The target is a ribosomal protein/NADH dehydrogenase domain-containing protein from Auriculariales, or possibly one domain of it: MYRLPKALPAVSLFHNPSSPHSRQVLNQLRASLSSPYPPSSTSSPLEFELEVVENKPTTEQLRTIRSYLNLPTTGDKSELQLEEPIVVNWNDGVASAGGAAPGEVLEALRRQRDEGTGEGKKDEGGSKGVFGWFKS

The starting design is an 89-residue minibinder: SDEFKRLADLIKRKRPDLLVETDDDSIRLESPNGNLSLEIYYDKEIGGNFLILKRRDKDGNTTYIYRPVSEDEYEEIIEAFLEYAKKLQ

Folding the sequences together gives this model.
């Protein structure tokens, strides 16, 4: 007997497996799901759905991610490119790119876990998680 | 677990073309060409269940999803996966 799966914040990592930094970011995101967060705390792990994409974002995704980063969103796909790894929390509208650590993404997830402040979920061309795959 | 074995038996009846494997702590479903898979497993280290959904495209690029799940979500997730896998055939 069943129930609809719990809605979790959707996070995407646009990953470059050849980049040591991208692998480090992946490891950091996975650790936050499997170990206390912050590290060495008594808190539970974060709860979110992690999508790892070994392709570049689409043009529509790039415009959305750039808007989260307060960067210009006009131009063609080549002008919109961002340096991988790119981490995006589609629900809270928070992202990191290039050499940056995903600290703001992780902090938004911690606030959601601890404070329940995930108001105004955004679903603007981002991942819809497991069921987004299944329905497409 | 006994639930994973029951689910595996049901899946093999519905979709004998899928590869289905179980052990004490996991169930794994895989398309014959290996380009689509779902694994649900118990992670003993944190005491919770997780899924991994993996898809490989024609160029060899991989996308996968990792998330926590609970036992009351298993049947809906598996049923949706079976329907999705059917569409890709």
């Amino acid at each position: 007997m069943y129930r609809l799966p719990k809605a979790l914040p959707a996070v995407s990592l646009f990953h470059n497996p050849s980049s040591p930094h991208s692998r480090q970011v992946l490891n950091q995101l996975r650790a936050s799901l499997s170990s206390p967060y912050p590290p060495s705390s008594t808190s539970s792990p974060l709860e979110f759905e992690l999508e790892v994409v070994e392709n570049k974002p689409t043009t529509e995704q790039l415009r959305t991610i750039r808007s989260y980063l307060n960067l210009p969103t006009t131009g063609d796909k080549s002008e919109l490119q961002l340096e991988e790894p790119i981490v995006v929390n589609w629900n809270d509208g928070v992202a990191s790119a290039g050499g940056a650590a995903p600290g703001e993404v992780l902090e938004a997830l911690r606030r959601q876990r601890d404070e329940g402040t995930g108001e105004g979920k955004k679903d603007e061309g981002g991942s819809k998680g497991v069921f987004g795959w299944f329905k497409s | 677990s006994d639930e994973f074995k029951r689910l595996a038996d049901l899946i093999k009846r519905k979709r004998p073309d899928l590869l289905v494997e179980t052990d004490d702590d996991s169930i794994r479903l895989e398309s014959p060409n290996g380009n689509l898979s779902l694994e649900i497993y118990y992670d003993k280290e944190i005491g919770g269940n997780f899924l991994i959904l993996k898809r490989r495209d024609k160029d060899g690029n991989t996308t996968y999803i990792y998330r926590p799940v609970s036992e009351d979500e298993y049947e809906e997730i598996i049923e949706a996966f079976l329907e999705y896998a059917k569409k890709l055939q």

At the site, the binder's fifth strand pairs with a target strand through backbone hydrogen bonds to L50, V52 and E54. The binder's fourth strand and second helix meet a hydrophobic patch formed by the target's V130, F131, W133 and F134, and that helix also reaches the target's N-terminal loop. All structures here are models, and whether a mutation strengthens, weakens or preserves binding is computed rather than measured. Mutations always refer to the binder, and each variant is compared with the parent sequence, the best design up to that point.

With P68L, D72E and A80P in place, the binder is predicted to underperform the parent sequence. Position 68 gives up the target's L8 and only grazes L33, while position 72 loses its salt bridge to the target's R3. The new proline leaves the target's F131 and F134 for Y2 as the binder shifts. Proline lacks the amide hydrogen a helix needs, so distortion of the second helix is one plausible cause.

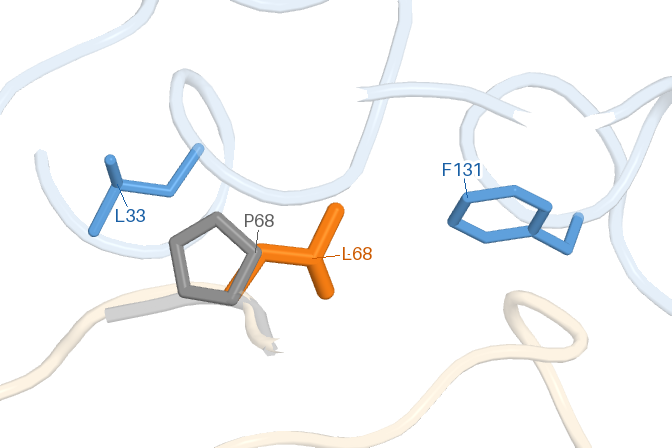
P68L near the target's L33 and F131, with the old binder laid onto the new pose, the old side chain gray, the new one orange and target residues blue. Dashes in these pictures mark polar contacts in a single prediction; the description keeps to bonds found in a majority of the models.

L53F, R67K and Y84H send predicted binding far below that of the parent sequence. The binder's R67 forms a salt bridge with the target's E49, donates a hydrogen bond to the K6 backbone and lies against L8. Lysine keeps the charge but none of these contacts, perhaps because it lacks arginine's broad guanidinium group. Histidine at 84 also loses the target's W133, whereas phenylalanine at 53 retains leucine's partners.

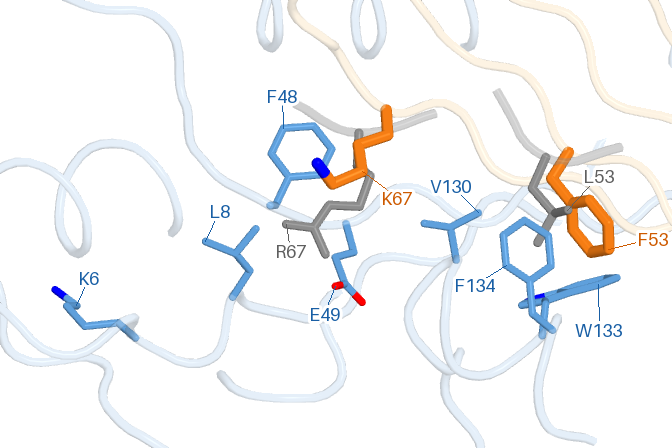
R67K and L53F with the target's K6, L8, E49, V130, W133 and F134.

Introduce Y64T and K87R, and the predicted result is improved binding. Threonine, a good strand former, keeps the backbone pairing with the target's V52, though it sheds tyrosine's packing there. At 87, where lysine only brushes the target's F134, arginine hydrogen-bonds to the backbone of F134 and S136. The binder's T62 also gains hydrogen bonds to the target's E54. Either mutation could be responsible, and both enter the parent sequence.

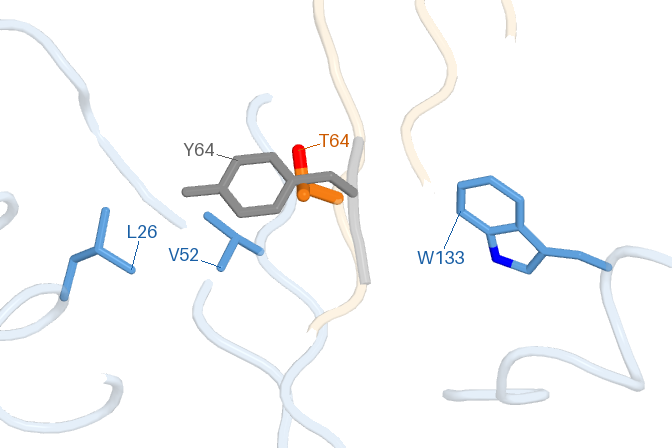
Y64T with the target's L26, V52 and W133.

With the parent sequence as the baseline, I46L and F50Y leave predicted affinity about level. Leucine, in a binder loop, keeps the contact with the target's S34 and adds P45. Tyrosine, in the fourth strand, sits more loosely against the target's L33 than phenylalanine does. These small changes may offset each other or simply matter little, and neither is kept.

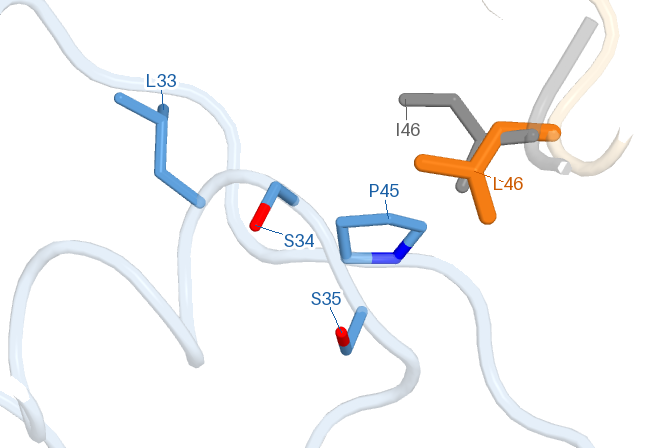
I46L with the target's L33, S34, S35 and P45.

A variant carrying R55S, D57T and T63F is predicted to fall far short of the parent sequence. The binder's R55 and T63 both lie against the target's W133. Serine is too short to reach it, and phenylalanine keeps it but loses the target's E51. The binder's L53 also parts from W133, suggesting a broad loss of packing around the indole ring. Position 57 has little contact to lose.

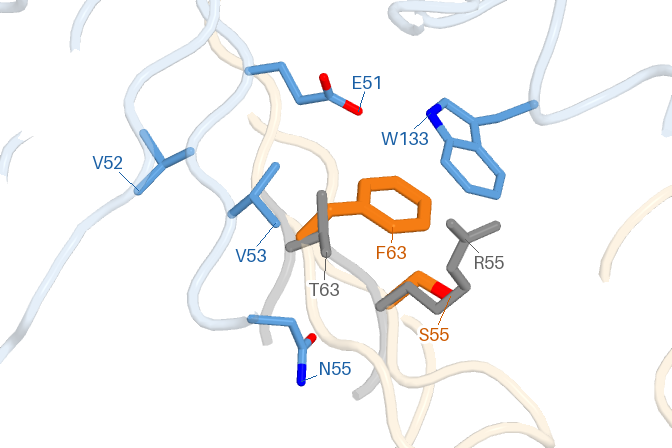
T63F and R55S with the target's E51, V53, N55 and W133.

For T63V, T64L and E73M, computed binding is sharply down from the parent sequence. Valine at 63 keeps the target's E51 but loses W133, while leucine at 64 restores side-chain contact with V52. Methionine at 73 abandons the target's P5 and K6 for W133. The binder settles into a different position, so the decline is hard to assign to any one mutation.

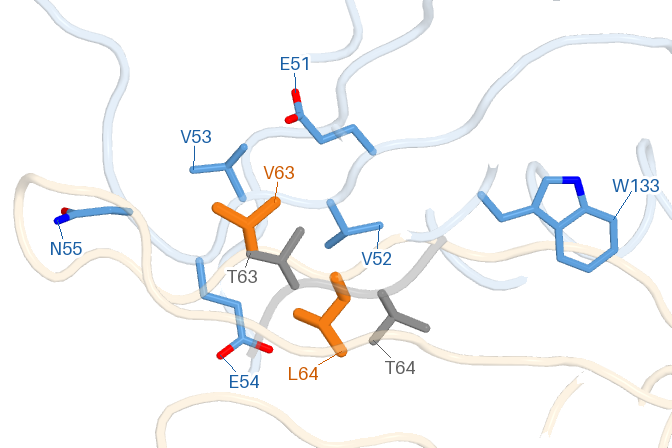
T64L and T63V with the target's E51, V52, E54 and W133.

T62I, E73D and A80L bring a predicted improvement in binding. Isoleucine preserves the strand pairing with the target's E54 and replaces threonine's additional hydrogen bonds with packing. Aspartate stays against the target's P5 but loses the bond to the K6 backbone. Alanine at 80 reaches only the target's F134, whereas leucine spans Y2, F131 and F134. Better filling of this aromatic cluster is an attractive explanation, though untested on its own. All three mutations join the parent sequence.

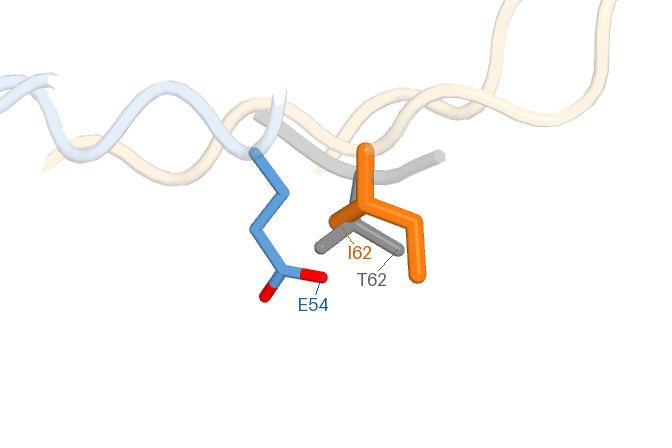
T62I beside the target's E54.

Relative to this parent sequence, I46L and Y66V lower predicted affinity. Tyrosine at 66 lies across the target's R30, L50 and V52. Valine keeps the backbone bond to L50, but its small side chain meets only L33, and the neighboring R67 loses its salt bridge to the target's E49. Since I46L appeared earlier in a neutral variant, removal of the ring is the likelier cause.

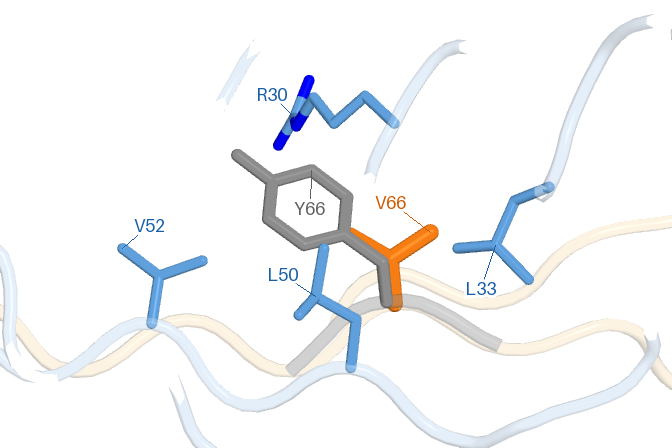
Y66V with the target's R30, L33, L50 and V52.

With L51V, R67A and S70K, the binder is expected to perform far worse than the parent sequence. Alanine at 67 still touches the target's E49, but cannot form the salt bridge and loses K6 and L8. Valine at 51 gains packing with the target's V130 and W133, while the binder's R55 and T63 lose W133. Position 70 makes no lasting contact either way. As with R67K, the decline accompanies loss of arginine's polar bonds.

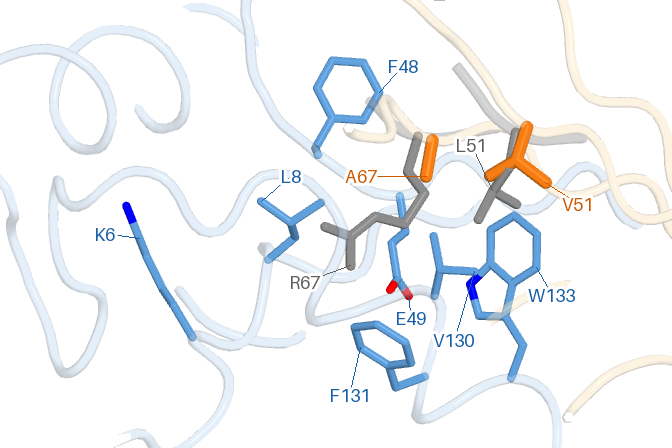
R67A and L51V with the target's K6, L8, E49, V130 and W133.

F50L, L51E and L80M take predicted binding below the parent sequence. Leucine at 50 barely reaches the target's L33 and loses S34. Glutamate at 51 places a charge near the hydrophobic patch without finding a partner. Methionine at 80 holds none of leucine's aromatic contacts, so hydrophobicity alone may not suffice there. The binder's L53 also loses the target's W133 and F134.

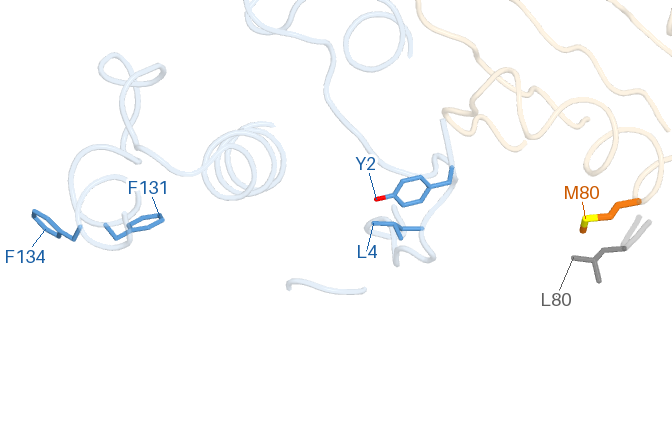
L80M with the target's Y2, L4, F131 and F134.

Introduce L51V and I65K, and the model gives a steep decline in binding. The binder's I65 sits where the paired strand meets the hydrophobic patch, touching the target's E49, E51, G129, V130 and W133. Lysine retains only W133 and forms no salt bridge with either glutamate. The binder shifts despite new packing by valine at 51, probably because a flexible, charged side chain fills this junction poorly.

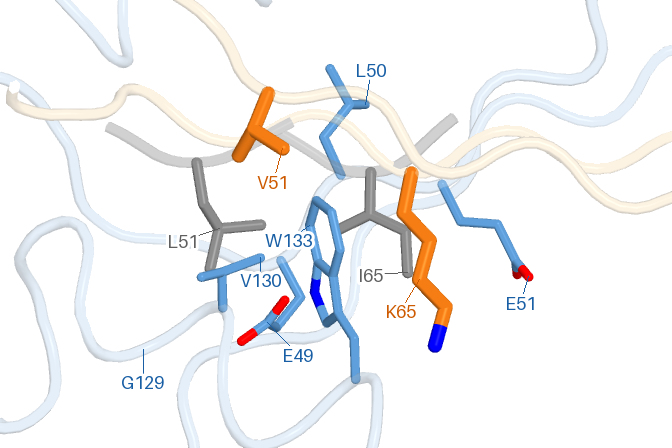
I65K and L51V with the target's E49, E51, G129, V130 and W133.

Against the parent sequence, L51V and I77A greatly reduce predicted affinity. Isoleucine at 77, in the second helix, bridges the target's P5 and F131. Alanine merely grazes F131 and presumably leaves a gap. Valine at 51 makes no lasting target contact here. Because L51V also occurs in two earlier steep declines, it may share the blame.

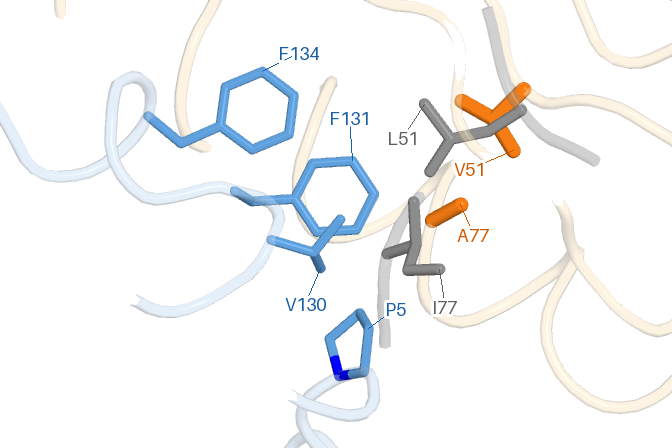
I77A and L51V with the target's P5, V130, F131 and F134.

With L10E and I46L in place, the binder is predicted to roughly match the parent sequence, which is retained. Position 10, in the first helix, makes no lasting target contact with either side chain. Leucine at 46 meets the target's S34 as isoleucine does. The binder's F50 loses the target's L33 at no apparent cost.

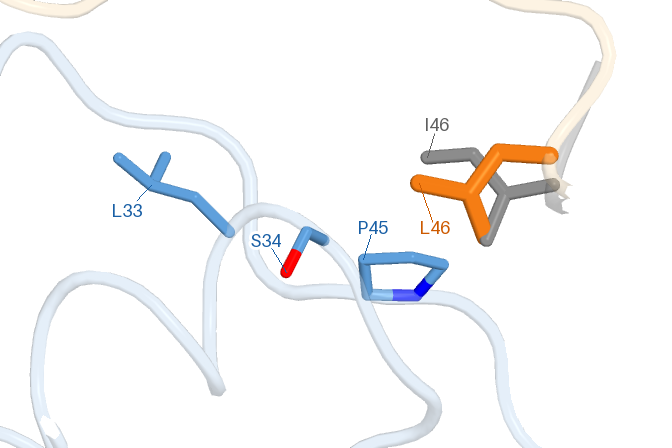
I46L with the target's L33, S34 and P45.

For G48A and Y66V, modelled binding is far down on the parent sequence. Alanine adds only a faint contact with the target's S34. Valine at 66 keeps the target's R30 and L50 but loses V52, and the binder shifts. This again points to the tyrosine ring. The larger drop could reflect lost backbone freedom at glycine 48, though the contacts do not establish that.

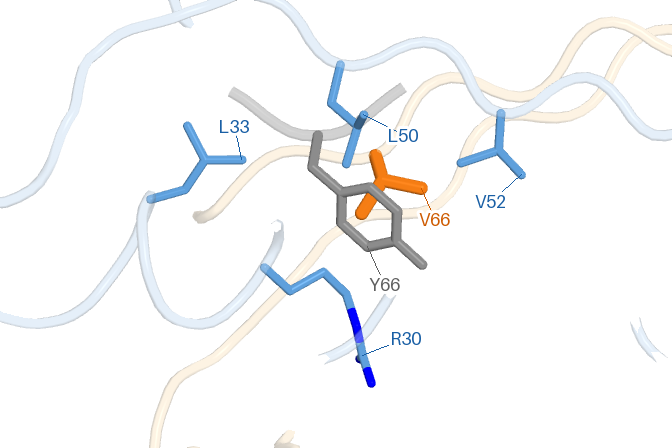
Y66V with the target's R30, L33, L50 and V52.

L80Y, E83S and Y84I yield a predicted decline in binding. Tyrosine at 80 keeps the target's F131 and F134 and hydrogen-bonds to the F131 backbone, but loses Y2. Isoleucine at 84 loses the target's W133, and position 83 remains out of contact. The binder's F81 and R87 also lose interactions with the target's F134, suggesting that the helix now fits the aromatic cluster less well.

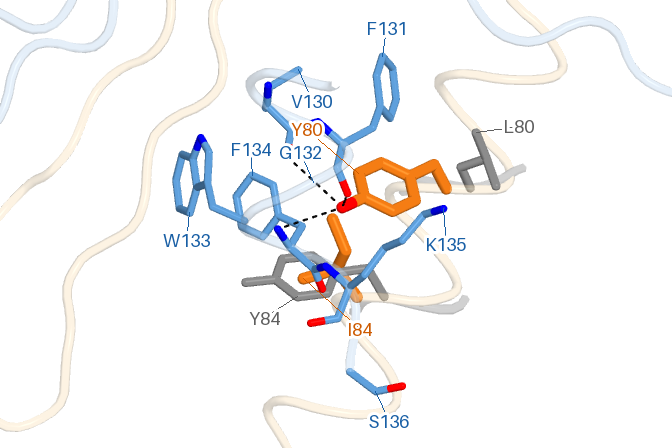
L80Y and Y84I with the target's F131, W133, F134 and S136.

Measured against the parent sequence in the model, I46D and P68I keep predicted affinity near baseline. Aspartate maintains contact with the target's S34 and adds a hydrogen bond to S35, while isoleucine at 68 only skims the target's L8. Both positions appear tolerant, although a gain could be masking a loss. Neither mutation is carried forward.

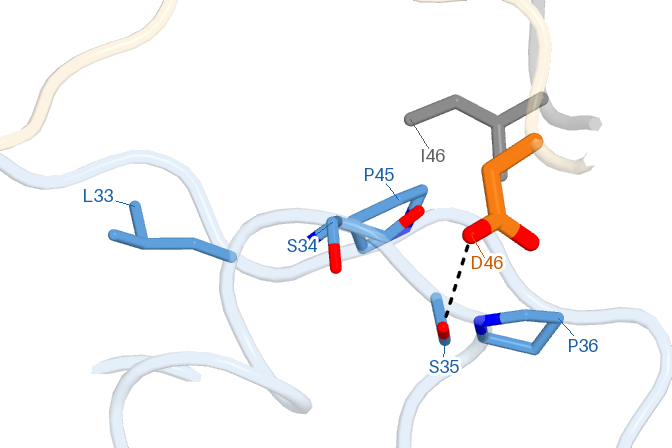
I46D with the target's L33, S34, S35 and P36.

The best design carries T62I, Y64T, E73D, A80L and K87R, and is predicted to bind far better than the starting design: SDEFKRLADLIKRKRPDLLVETDDDSIRLESPNGNLSLEIYYDKEIGGNFLILKRRDKDGNITTIYRPVSEDDYEEIIELFLEYAKRLQ

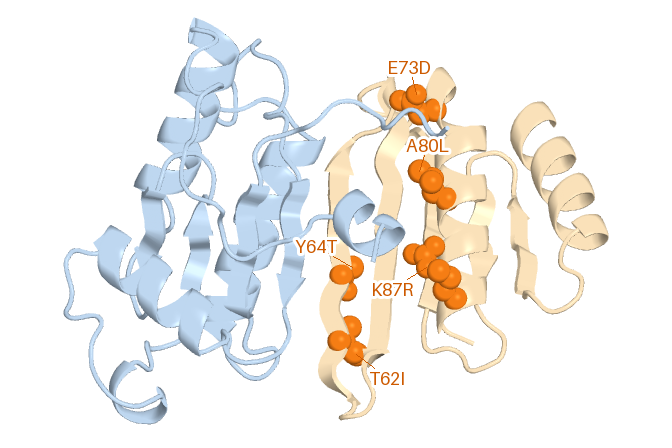
The final complex, with the target pale blue, the binder pale orange and the side chains that differ from the start shown as orange spheres.

For this target, the predictions favor a paired strand with close hydrophobic packing beside it, although most mutations were assessed only in combination. Binder positions 62, 64 and 66 supply the backbone pairing, with isoleucine, threonine and a broad tyrosine ring preferred, respectively. Between them, a compact T63 and a branched, nonpolar I65 meet the target's E51 and W133. Position 67 favors arginine, which engages both the target's E49 and its K6 backbone.

Around the target's aromatic cluster, the models favor the binder's aliphatic L53, I77 and L80, aromatic F81 and Y84, and the long side chain of R55. The binder's R87 adds hydrogen bonds to the target's C-terminal backbone. Positions 10 and 46 appear permissive, and 68 may be too. The predictions argue against proline in the second helix, charge at 51 or 65, smaller side chains at 51, 55, 66, 67 or 77, and changes that loosen the binder's hold on the target's W133 and F134.